# Antibody Fv substitutions against an archaeal winged helix-turn-helix regulator

Target sequence: MYRAQLFEDTQAIGIMLVLLKEGRIFTTELSSRLAKGAGTTISRVRSLVAEDLIMEERETEFPRRKFLELTPKGRAVAEKLAEIEEILNGGGE

Starting Fv, heavy and light variable domains: VH: EVQLVESGGGLVKPGGSLKLSCAASGFTFSDYYMSWVRQTPEKRLEWVAMISSNGGTTYYPDSVKGRFTISRDNAKNTLYLQMSSLRSEDTAMYYCARFSLSQIFQYWGQGTLVTVSA VL: DIQMTQSPASQSASLGESVTITCLASQTISKYLAWYQQKPGKSPQLLIYAADNLADGVPSRFSGSGSGTKFSFKISSLQAEDFVSYYCQQSYDMPLTFGGGTKLEIK

In silico complex, binder last:
């Protein structure tokens, strides 16, 4: 099976592209950008972290929010996904 | 308090091998990417290896690829760098560093000196 | 590989003055740039991340700016402890690379 099939999962591509555009953001903000339930976003982030595509860190002080960011591997993958998006949107030569 | 303590440096002849260790404390080690960064006698900083939180992904520059192996033991909160086929240009202070969000080295150890000399 | 050209290599200045250090990237690195301070005999310490954000506990006399290929680091109202070495580092693409450093010396 192709490793790229992980992007058949709901929101997987969307999460990568939002992080590529926004850089570091909170998990709650990511959920709101994708207009899906927080449970779906959390589950998908977990799988992307397991693939070493996203890093997460929790703040040490209250309210201890969780930040997300693409890893170096994740950014390389997301840039290819953005190229695919450009082609699909008719981005000509 | 975040602490990173390197050990295992020393004098070695060209072609030799050496294994560095870094003991981590004061944070959840298994949550963070970790890296080795070296500083040459000319004071240039060079990144030499990085490993993902779970150890599944490793990164190396061409200058050390195939000669250096980064690894980690999350149960022991320890980062390692196995160095082989050492050359004089590998002489440096080797720092253990935590790679954090915004893709920066937020915490550094005190370093361990590696000298490669005939 | 992304080459970071840091200038000047050394700079003399007096207490209370301001200095600016520059890093040029060989290709765009967006805002993926950090600045470190290194005191003699010590490891580097993070000062600025993402080009212009001060790390926790860093005095406001330090600032960073820039995006793309040209980045600046400024120290306003130099204090005695600021006369040490400074490095930039890009994290846009692997391998991670550093500038050559700037040694700041008291005049």
């Amino acid at each position: 099976m192709y490793r790229a099939q992980l992007f058949e999962d709901t929101q997987a591509i969307g999460i990568m592209l939002v992080l590529l555009k926004e850089g570091r953001i909170f998990t709650t903000e990511l959920s709101s950008r994708l207009a899906k339930g927080a449970g779906t976003t959390i589950s998908r982030v977990r799988s992307l972290v397991a693939e070493d595509l996203i890093m997460e860190e929790r703040e040490t002080e209250f309210p201890r929010r969780k930040f997300l960011e693409l890893t170096p591997k994740g950014r390389a993958v997301a840039e290819k996904l953005a190229e695919i998006e450009e082609i699909l949107n008719g981005g000509g030569e | 308090e975040v602490q990173l303590v390197e050990s295992g440096g020393g004098l070695v002849k060209p072609g030799g091998s050496l294994k560095l260790s870094c003991a981590a404390s004061g944070f959840t080690f298994s949550d963070y990417y970790m890296s080795w960064v070296r500083q040459t006698p000319e004071k240039r900083l060079e990144w030499v290896a990085m490993i993902s939180s779970n150890g599944g992904t490793t990164y190396y520059p061409d200058s050390v690829k195939g000669r250096f192996t980064i690894s980690r033991d999350n149960a022991k909160n320890t980062l390692y760098l196995q160095m082989s086929s050492l050359r004089s240009e590998d002489t440096a202070m080797y720092y253990c560093a935590r790679f954090s969000l915004s893709q920066i080295f937020q915490y550094w150890g005190q370093g361990t000196l590696v000298t490669v000399s005939a | 590989d992304i080459q970071m050209t840091q200038s000047p290599a050394s700079q003399s200045a007096s207490l209370g003055e301001s200095v600016t250090i520059t890093c040029l990237a060989s290709q765009t690195i967006s805002k993926y740039l950090a600045w470190y301070q290194q005191k003699p005999g010590k490891s580097p310490q993070l000062l600025i991340y993402a080009a212009d954000n001060l790390a926790d506990g860093v005095p406001s006399r330090f600032s960073g700016s820039g995006s793309g290929t040209k980045f600046s680091f400024k120290i306003s109202s130099l204090q005695a402890e600021d006369f040490v070495s400074y490095y930039c580092q890009q994290s846009y693409d692997m391998p991670l690379t550093f500038g050559g450093g700037t040694k700041l010396e008291i005049k």

The target was a winged helix-turn-helix transcriptional regulator from a Euryarchaeota archaeon, possibly a single domain of it. The site combined a strand surface (Met55, Glu57, Glu69, Leu70), loop residues Asp52 and Thr71, and helical residues Pro72, Lys73, Arg75 and Glu79. All structures and effects on binding described here came from computational prediction, not from experiment.

Antibody residues are labelled heavy or light and numbered sequentially along each chain; residues with neither label belong to the target. The starting Fv, which was the first lead, met Asp52 through CDR-H2, the strand surface through CDR-H3, and Arg75 and Glu79 through CDR-L3.

Trial 1. Glycine was put in place of heavy Asp31, asparagine in place of heavy Ser53 and tyrosine in place of light Leu96. Heavy Asp31 had grazed Glu56, and the other two had made no consistent contact. The predicted effect was positive, and this variant became the current lead. Heavy Asn53 lightly touched Asp52 and light Tyr96 brushed Pro72, while heavy Gly31 made no contact and heavy Gln103 lost its hydrogen bond to Arg75. Removing a carboxylate near Glu56 may have eased repulsion, but these faint contacts did little to explain the gain.

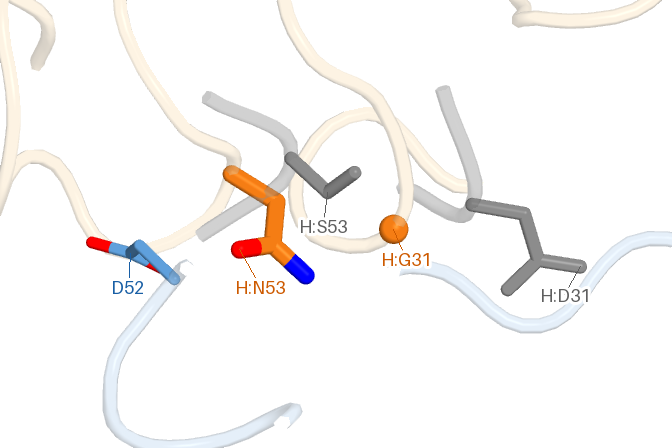
Asparagine in place of heavy Ser53 and glycine in place of heavy Asp31, with target Asp52; in close-ups, old side chains are gray, new ones orange and target residues blue. Here and below, any dashes link polar atoms that lie close in one sampled model; the text counts only contacts that most of the models share.

Trial 2. Aspartate went in place of heavy Ser52, serine in place of heavy Phe99 and histidine in place of light Tyr32. Heavy Ser52 had hydrogen-bonded to Asp52, heavy Phe99 had rested against Met55, and light Tyr32 had lain against Glu69 and hydrogen-bonded to it. Predicted binding was much weaker. The variant could not be placed reliably on the target. A carboxylate facing Asp52 and the loss of a ring over Met55 were both plausible causes.

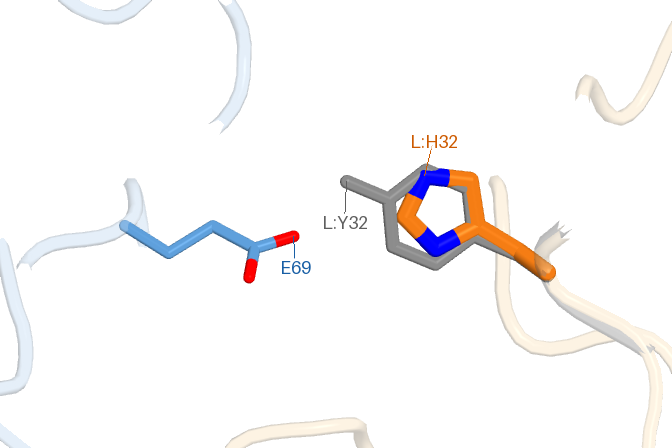
Histidine in place of light Tyr32, overlaid on the earlier pose, with target Glu69.

Trial 3. The light chain received phenylalanine in place of Tyr32, leucine in place of Tyr92 and serine in place of Met94. The old residues had, respectively, hydrogen-bonded to Glu69, hydrogen-bonded to Arg75 and leaned on Pro72. This variant was expected to be a weaker binder. Light Phe32 only skimmed Gly23 and Glu69, and light Leu92 only skimmed Arg75, although light Ser94 still met Pro72 and light Asp93 settled against Arg75. Trading hydrogen bonds for nonpolar groups beside charged residues probably contributed.

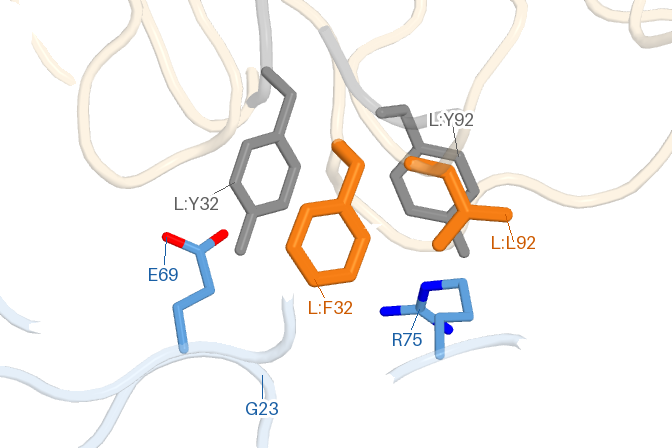
Phenylalanine in place of light Tyr32 and leucine in place of light Tyr92, with target Gly23, Glu69 and Arg75.

Trial 4. Lysine was placed at heavy Ser100, glutamine at heavy Leu101 and glycine at light framework Tyr49. Heavy Ser100 had grazed Glu57, and light Tyr49 had hydrogen-bonded to Thr60. Heavy Leu101 had lain against Met55 and Glu57, bonding to the latter through its backbone. The predicted effect was strongly negative, and no dependable complex emerged. A polar amide may have been a poor partner for Met55, and glycine had no side chain with which to reach Thr60.

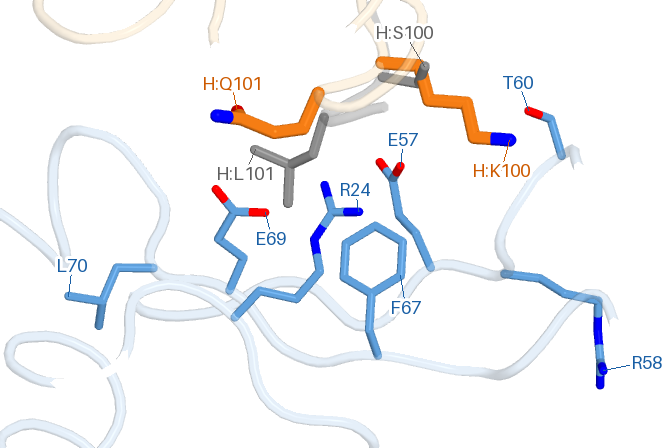
Glutamine in place of heavy Leu101 and lysine in place of heavy Ser100, overlaid on the earlier pose, with target residues including Glu57, Phe67 and Glu69.

Trial 5. This trial had tryptophan in place of heavy Tyr33, leucine in place of heavy Ser52 and lysine in place of light Tyr49. Heavy Tyr33 had covered Met55 and Thr71, while the other two had hydrogen-bonded to Asp52 and Thr60, respectively. The variant was expected to be a far weaker binder. Its position on the target was uncertain, but the larger heavy-chain side chains may have crowded the surface around Asp52.

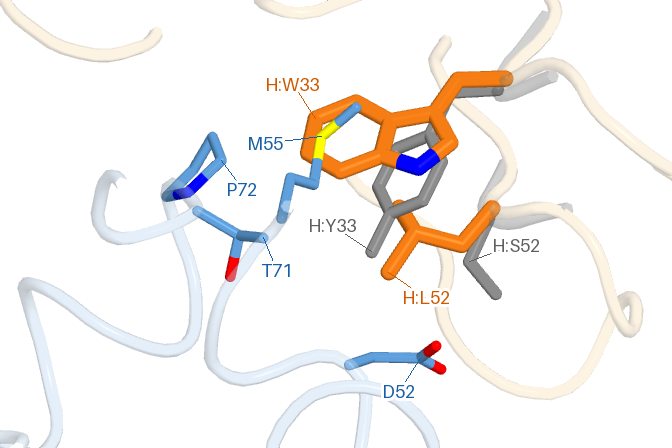
Tryptophan in place of heavy Tyr33 and leucine in place of heavy Ser52, overlaid on the earlier pose, with target Asp52, Met55, Thr71 and Pro72.

Trial 6. Tyrosine went in place of heavy Leu101, alanine in place of light Tyr32 and methionine in place of light Leu54. The first had contacted Met55 and Glu57, the second Glu69, and the third nothing consistently. Predicted binding was much weaker, with no trustworthy pose to inspect. The ring may have been too bulky for the leucine's position, and alanine could not have kept the side-chain bond to Glu69.

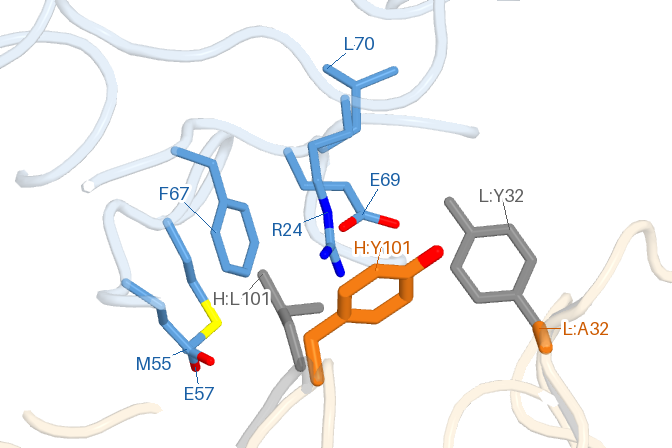
Tyrosine in place of heavy Leu101 and alanine in place of light Tyr32, overlaid on the earlier pose, with target residues including Met55, Glu57 and Glu69.

Trial 7. Phenylalanine replaced heavy Met50, which had rested on Pro72, and serine replaced heavy Leu101, which had rested on Met55 and Glu57. Histidine went in place of light Asn53, which had no regular target partner. The predicted effect was sharply negative, and the binding mode was unresolved. Serine would have removed most of the leucine's nonpolar surface, though a rigid ring against Pro72 could also have been responsible.

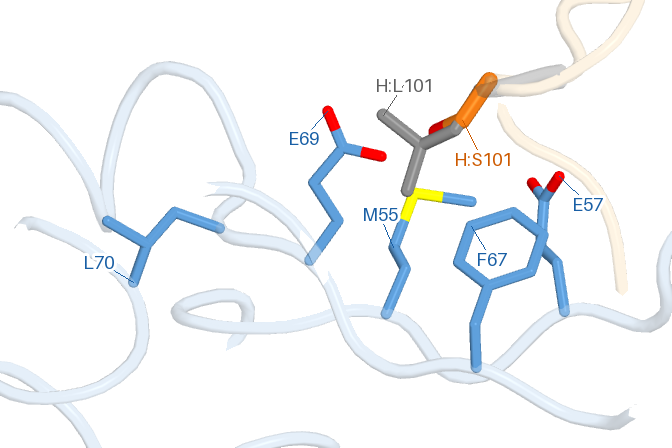
Serine in place of heavy Leu101, overlaid on the earlier pose, with target residues including Met55, Glu57 and Phe67.

Trial 8. The heavy chain received valine in place of Asn53, proline in place of Ser100 and asparagine in place of Ser102. The first two had lightly touched Asp52 and Glu57, respectively, and heavy Ser102 had bonded to Glu57 through both backbone and side chain. A much weaker binder was expected. No reliable pose was found. Proline restricts the backbone and may have bent CDR-H3 away from its hydrogen-bonding arrangement.

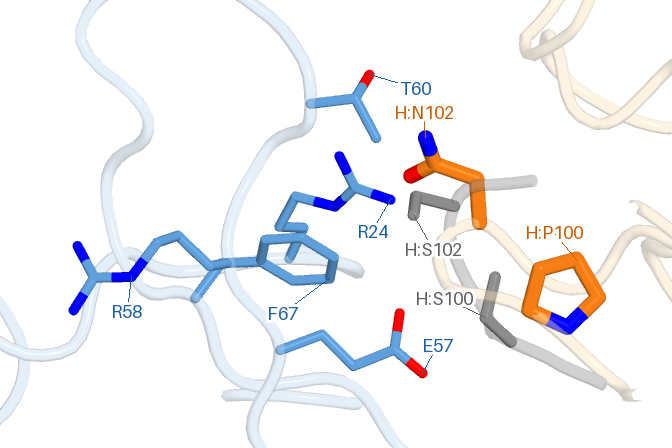
Asparagine in place of heavy Ser102 and proline in place of heavy Ser100, overlaid on the earlier pose, with target residues including Arg24, Glu57 and Phe67.

Trial 9. Glycine was put in place of heavy Ser52, the hydrogen-bond partner of Asp52, and serine in place of light Asp93, which had no lasting contact. Predicted binding was far weaker. The complex was too uncertain to assign contacts. Loss of the hydroxyl facing Asp52 may have mattered in this background, but the two substitutions were not separated.

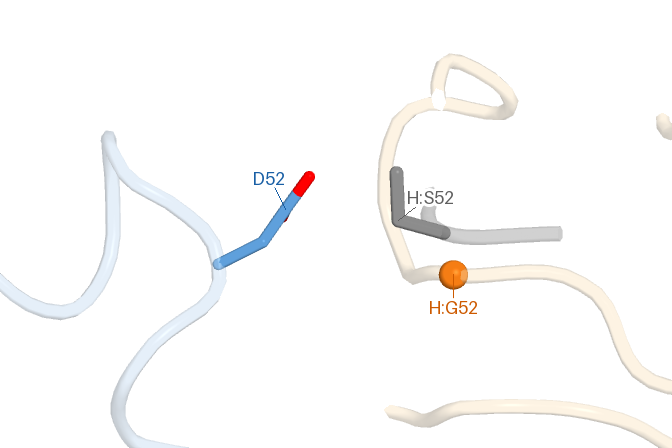
Glycine in place of heavy Ser52, with target Asp52.

Trial 10. Glycine in place of heavy Ser52, again removing the hydroxyl bonded to Asp52, was paired with proline in place of heavy Ile104, a CDR-H3 residue without steady target contact. The predicted effect was positive, and the variant became the current lead. The pose shifted, leaving heavy Gly52 only brushing Asp52 and heavy Pro104 still out of contact. Heavy Tyr33 left Met55 and hydrogen-bonded to Thr71 and the Asp52 backbone, heavy Tyr32 took over Met55, and heavy Tyr59 lost Pro72 and Lys73. Heavy Leu101 now lay against Leu70, Thr71, Pro72 and Arg75. The contrast with trial 9 suggested that glycine's effect depended on its partner substitution, perhaps because proline shaped CDR-H3 for the new pose.

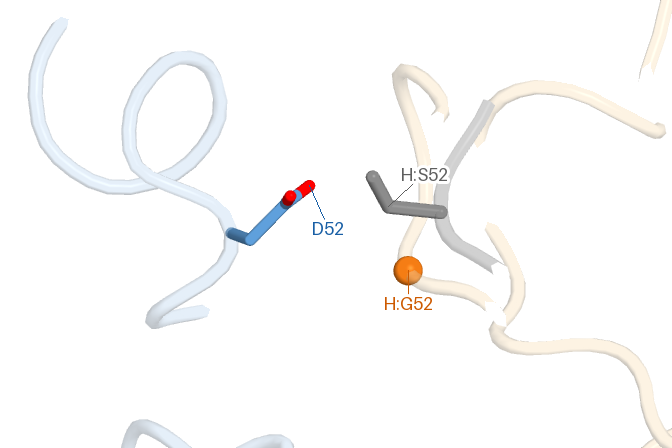
Glycine in place of heavy Ser52, with target Asp52.

Trial 11. The light chain received lysine in place of Ser30, arginine in place of Tyr92 and serine in place of Asp93. Only light Tyr92 had made a steady contact, a backbone hydrogen bond to Arg75. This variant was expected to be a stronger binder and became the current lead. Light Lys30 and light Arg92 both formed salt bridges with Glu79, and light Ser93 grazed Arg75. Light Arg92 kept the backbone bond, although it brought its positive charge close to Arg75. Attraction to Glu79 probably outweighed that repulsion, but no single substitution could be credited.

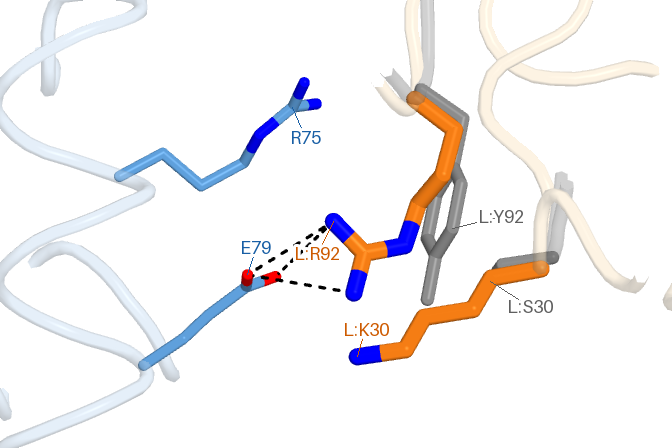
Arginine in place of light Tyr92 and lysine in place of light Ser30, with target Arg75 and Glu79.

Trial 12. Asparagine went in place of heavy Ser102, histidine in place of heavy Gln103 and tyrosine in place of light Arg92. Heavy Ser102 had bonded to Glu69 through backbone and side chain, heavy Gln103 had skimmed Arg24, and light Arg92 had engaged Arg75 and Glu79. Predicted binding was weaker. Heavy Asn102 bonded to Glu69 without the backbone contribution, heavy His103 made no contact, and light Tyr92 kept only the backbone bond to Arg75. Light Met94 also left Pro72, while heavy Tyr32 gained a bond to Glu57. The looser hold on Glu69 and Pro72 may have mattered, with the salt bridge's share uncertain.

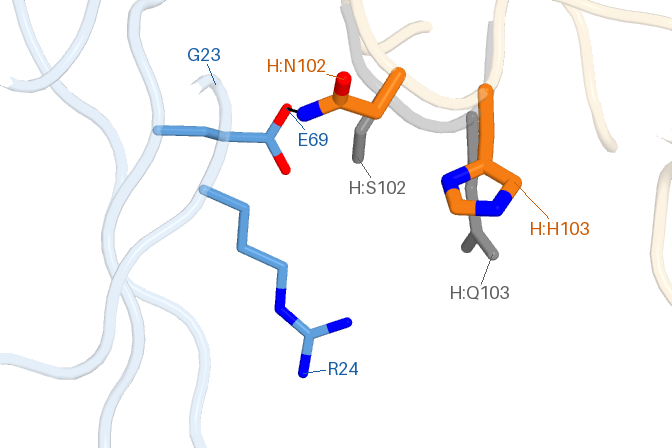
Asparagine in place of heavy Ser102 and histidine in place of heavy Gln103, with target Gly23, Arg24 and Glu69.

Trial 13. Tryptophan replaced heavy Tyr32, histidine replaced heavy Gly52 and serine replaced light Tyr96. Heavy Tyr32 had lain over Met55 and Glu57, heavy Gly52 had been just within reach of Asp52, and light Tyr96 had brushed Pro72 and Arg75. The predicted effect was strongly negative, and the Fv had no well-defined placement. Histidine may have been too large for the space beside Asp52, as suspected for leucine in trial 5.

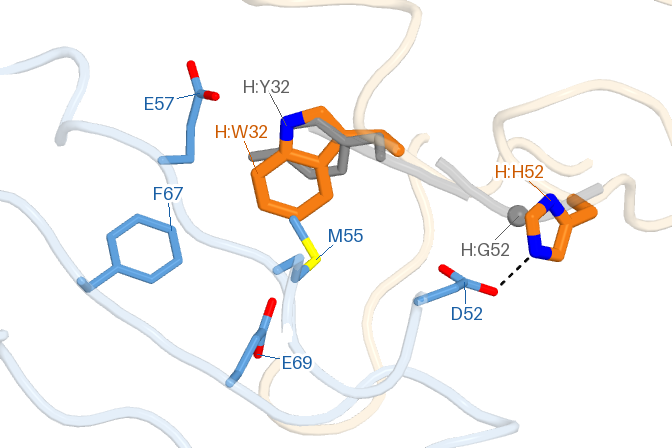
Tryptophan in place of heavy Tyr32 and histidine in place of heavy Gly52, overlaid with target residues including Asp52, Met55 and Glu57.

Trial 14. This trial had tyrosine in place of heavy Thr28, glutamate in place of heavy Tyr32 and glycine in place of light Tyr32. Heavy Thr28 had grazed Glu57, heavy Tyr32 had covered Met55 and Glu57, and light Tyr32 had rested against Arg75. A weaker binder was expected. Heavy Tyr28 merely touched Arg58, and heavy Glu32 made only faint contact with Met55, Glu56 and Glu57. Light Gly32 lost contact and light Lys30 lost its salt bridge, though heavy Ser100 gained Met55. Removing both rings and adding an acid beside target glutamates were likely causes.

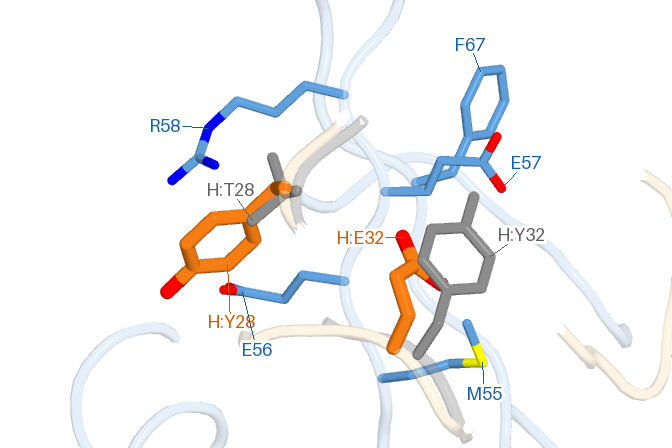
Glutamate in place of heavy Tyr32 and tyrosine in place of heavy Thr28, with target residues including Met55, Glu56, Glu57 and Arg58.

Trial 15. Histidine went in place of heavy Thr57, phenylalanine in place of heavy Leu101 and glutamine in place of light Met94. Heavy Thr57 had bonded to Asp52 and touched Lys73, heavy Leu101 had contacted Leu70 through Pro72 and Arg75, and light Met94 had leaned on Pro72. The predicted effect was negative. Heavy Phe101 kept the leucine's contacts and added a backbone bond to Glu69, but heavy His57 retained only Lys73 and light Gln94 left Pro72. Heavy Tyr33 exchanged its bonds to Thr71 and the Asp52 backbone for one to the Asp52 side chain, and heavy Asn53 lost its backbone bond to Asp52. The losses around Asp52 and Pro72 seemed a likelier cause than the new ring.

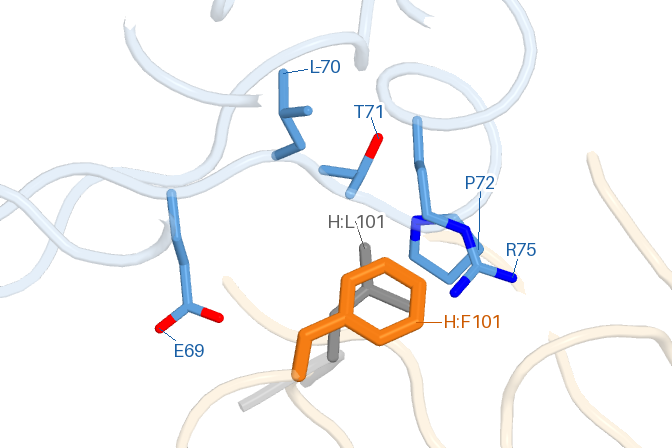
Phenylalanine in place of heavy Leu101, with target Glu69, Leu70, Thr71, Pro72 and Arg75.

Trial 16. Aspartate was placed at heavy Thr28, methionine at heavy Leu101 and leucine at light Tyr96. Heavy Thr28 had skimmed Glu57, heavy Leu101 had lain against Leu70, Thr71, Pro72 and Arg75, and light Tyr96 had brushed the last two. Predicted binding was weaker. Heavy Met101 kept Thr71 and Pro72 but not Leu70 or Arg75, light Leu96 made no contact, and heavy Asp28 grazed Glu56. Reduced packing and an acid near Glu56 may have outweighed new bonds from the heavy Met101 backbone to Glu69 and from heavy Tyr32 to Glu57.

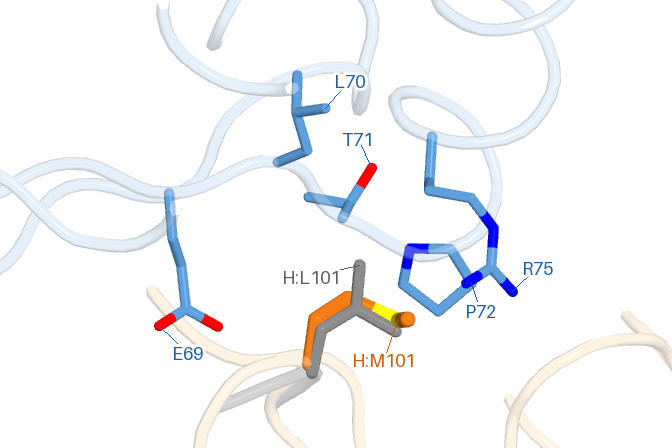
Methionine in place of heavy Leu101, with target Glu69, Leu70, Thr71, Pro72 and Arg75.

Trial 17. Serine went in place of heavy Asn53, isoleucine in place of heavy Leu101 and tyrosine in place of light Arg92. Heavy Asn53 had bonded to Asp52 and the Ile54 backbone, heavy Leu101 had covered the patch around Pro72, and light Arg92 had engaged Arg75 and Glu79. Predicted binding was essentially unchanged, and the current lead was kept. Heavy Ile101 held all the leucine's partners except Leu70 and added a backbone bond to Glu69. Light Tyr92 kept only the backbone bond to Arg75, but light Tyr32 now bonded to Glu79 and light Lys30 pressed against it. Heavy Ser53 only grazed Asp52, heavy Asn54 lost its bond to that residue, and heavy Tyr33 switched partners as in trial 15. Gains apparently balanced losses, suggesting that the light Arg92 salt bridge was replaceable.

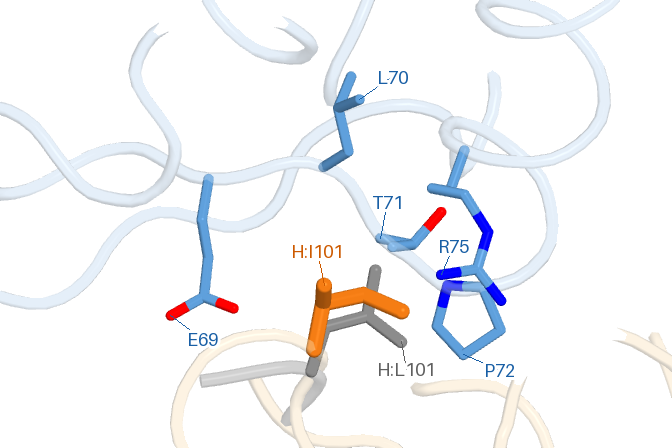
Isoleucine in place of heavy Leu101, with target Glu69, Leu70, Thr71, Pro72 and Arg75.

The best design overall was that of trial 11, which also carried the substitutions of trials 1 and 10. Its predicted binding was much stronger than that of the starting Fv, with moderate confidence in the modelled interface.

Final sequence: VH: EVQLVESGGGLVKPGGSLKLSCAASGFTFSGYYMSWVRQTPEKRLEWVAMIGNNGGTTYYPDSVKGRFTISRDNAKNTLYLQMSSLRSEDTAMYYCARFSLSQPFQYWGQGTLVTVSA VL: DIQMTQSPASQSASLGESVTITCLASQTIKKYLAWYQQKPGKSPQLLIYAADNLADGVPSRFSGSGSGTKFSFKISSLQAEDFVSYYCQQSRSMPYTFGGGTKLEIK

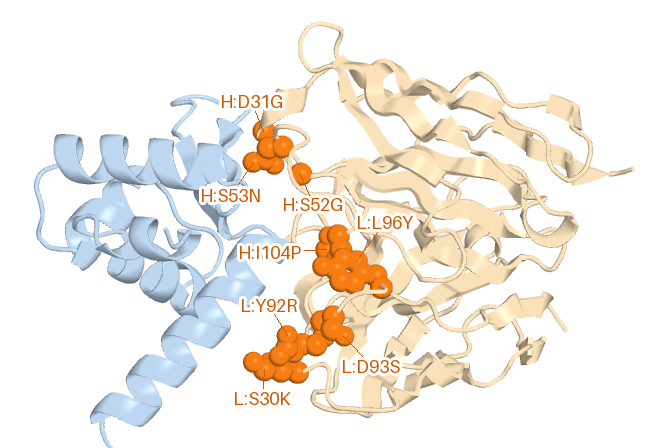
The final complex, with the target in pale blue, the Fv in pale orange and side chains that differ from the start as orange spheres.

Because substitutions were always combined, preferences at single positions remained inferences. The predictions favored a nonpolar core over Pro72, formed by heavy Phe99, light Met94 and a branched aliphatic residue, leucine or isoleucine, at heavy 101. Tyrosines flanked it: heavy Tyr32 over Met55, heavy Tyr33 bonding to Thr71 and the Asp52 backbone, and light Tyr32 against Arg75.

Around this core, the predictions favored neutral hydrogen-bond donors for Asp52 (heavy Asn53, Asn54 and Thr57) and Glu69 (heavy Ser100 and Ser102). Arg75 was held by the backbone of light 91 and 92, and Glu79 suited positive side chains at light 30 and 92, although tyrosine at light 92 was tolerated in one combination. Glycine at heavy 52 was favored when paired with proline at heavy 104. The features to avoid, judging by the variants predicted to bind more weakly, were bulk at heavy 52, polar residues at heavy 101, loss of the flanking tyrosines, and new acidic side chains near Asp52, Glu56 or Glu57.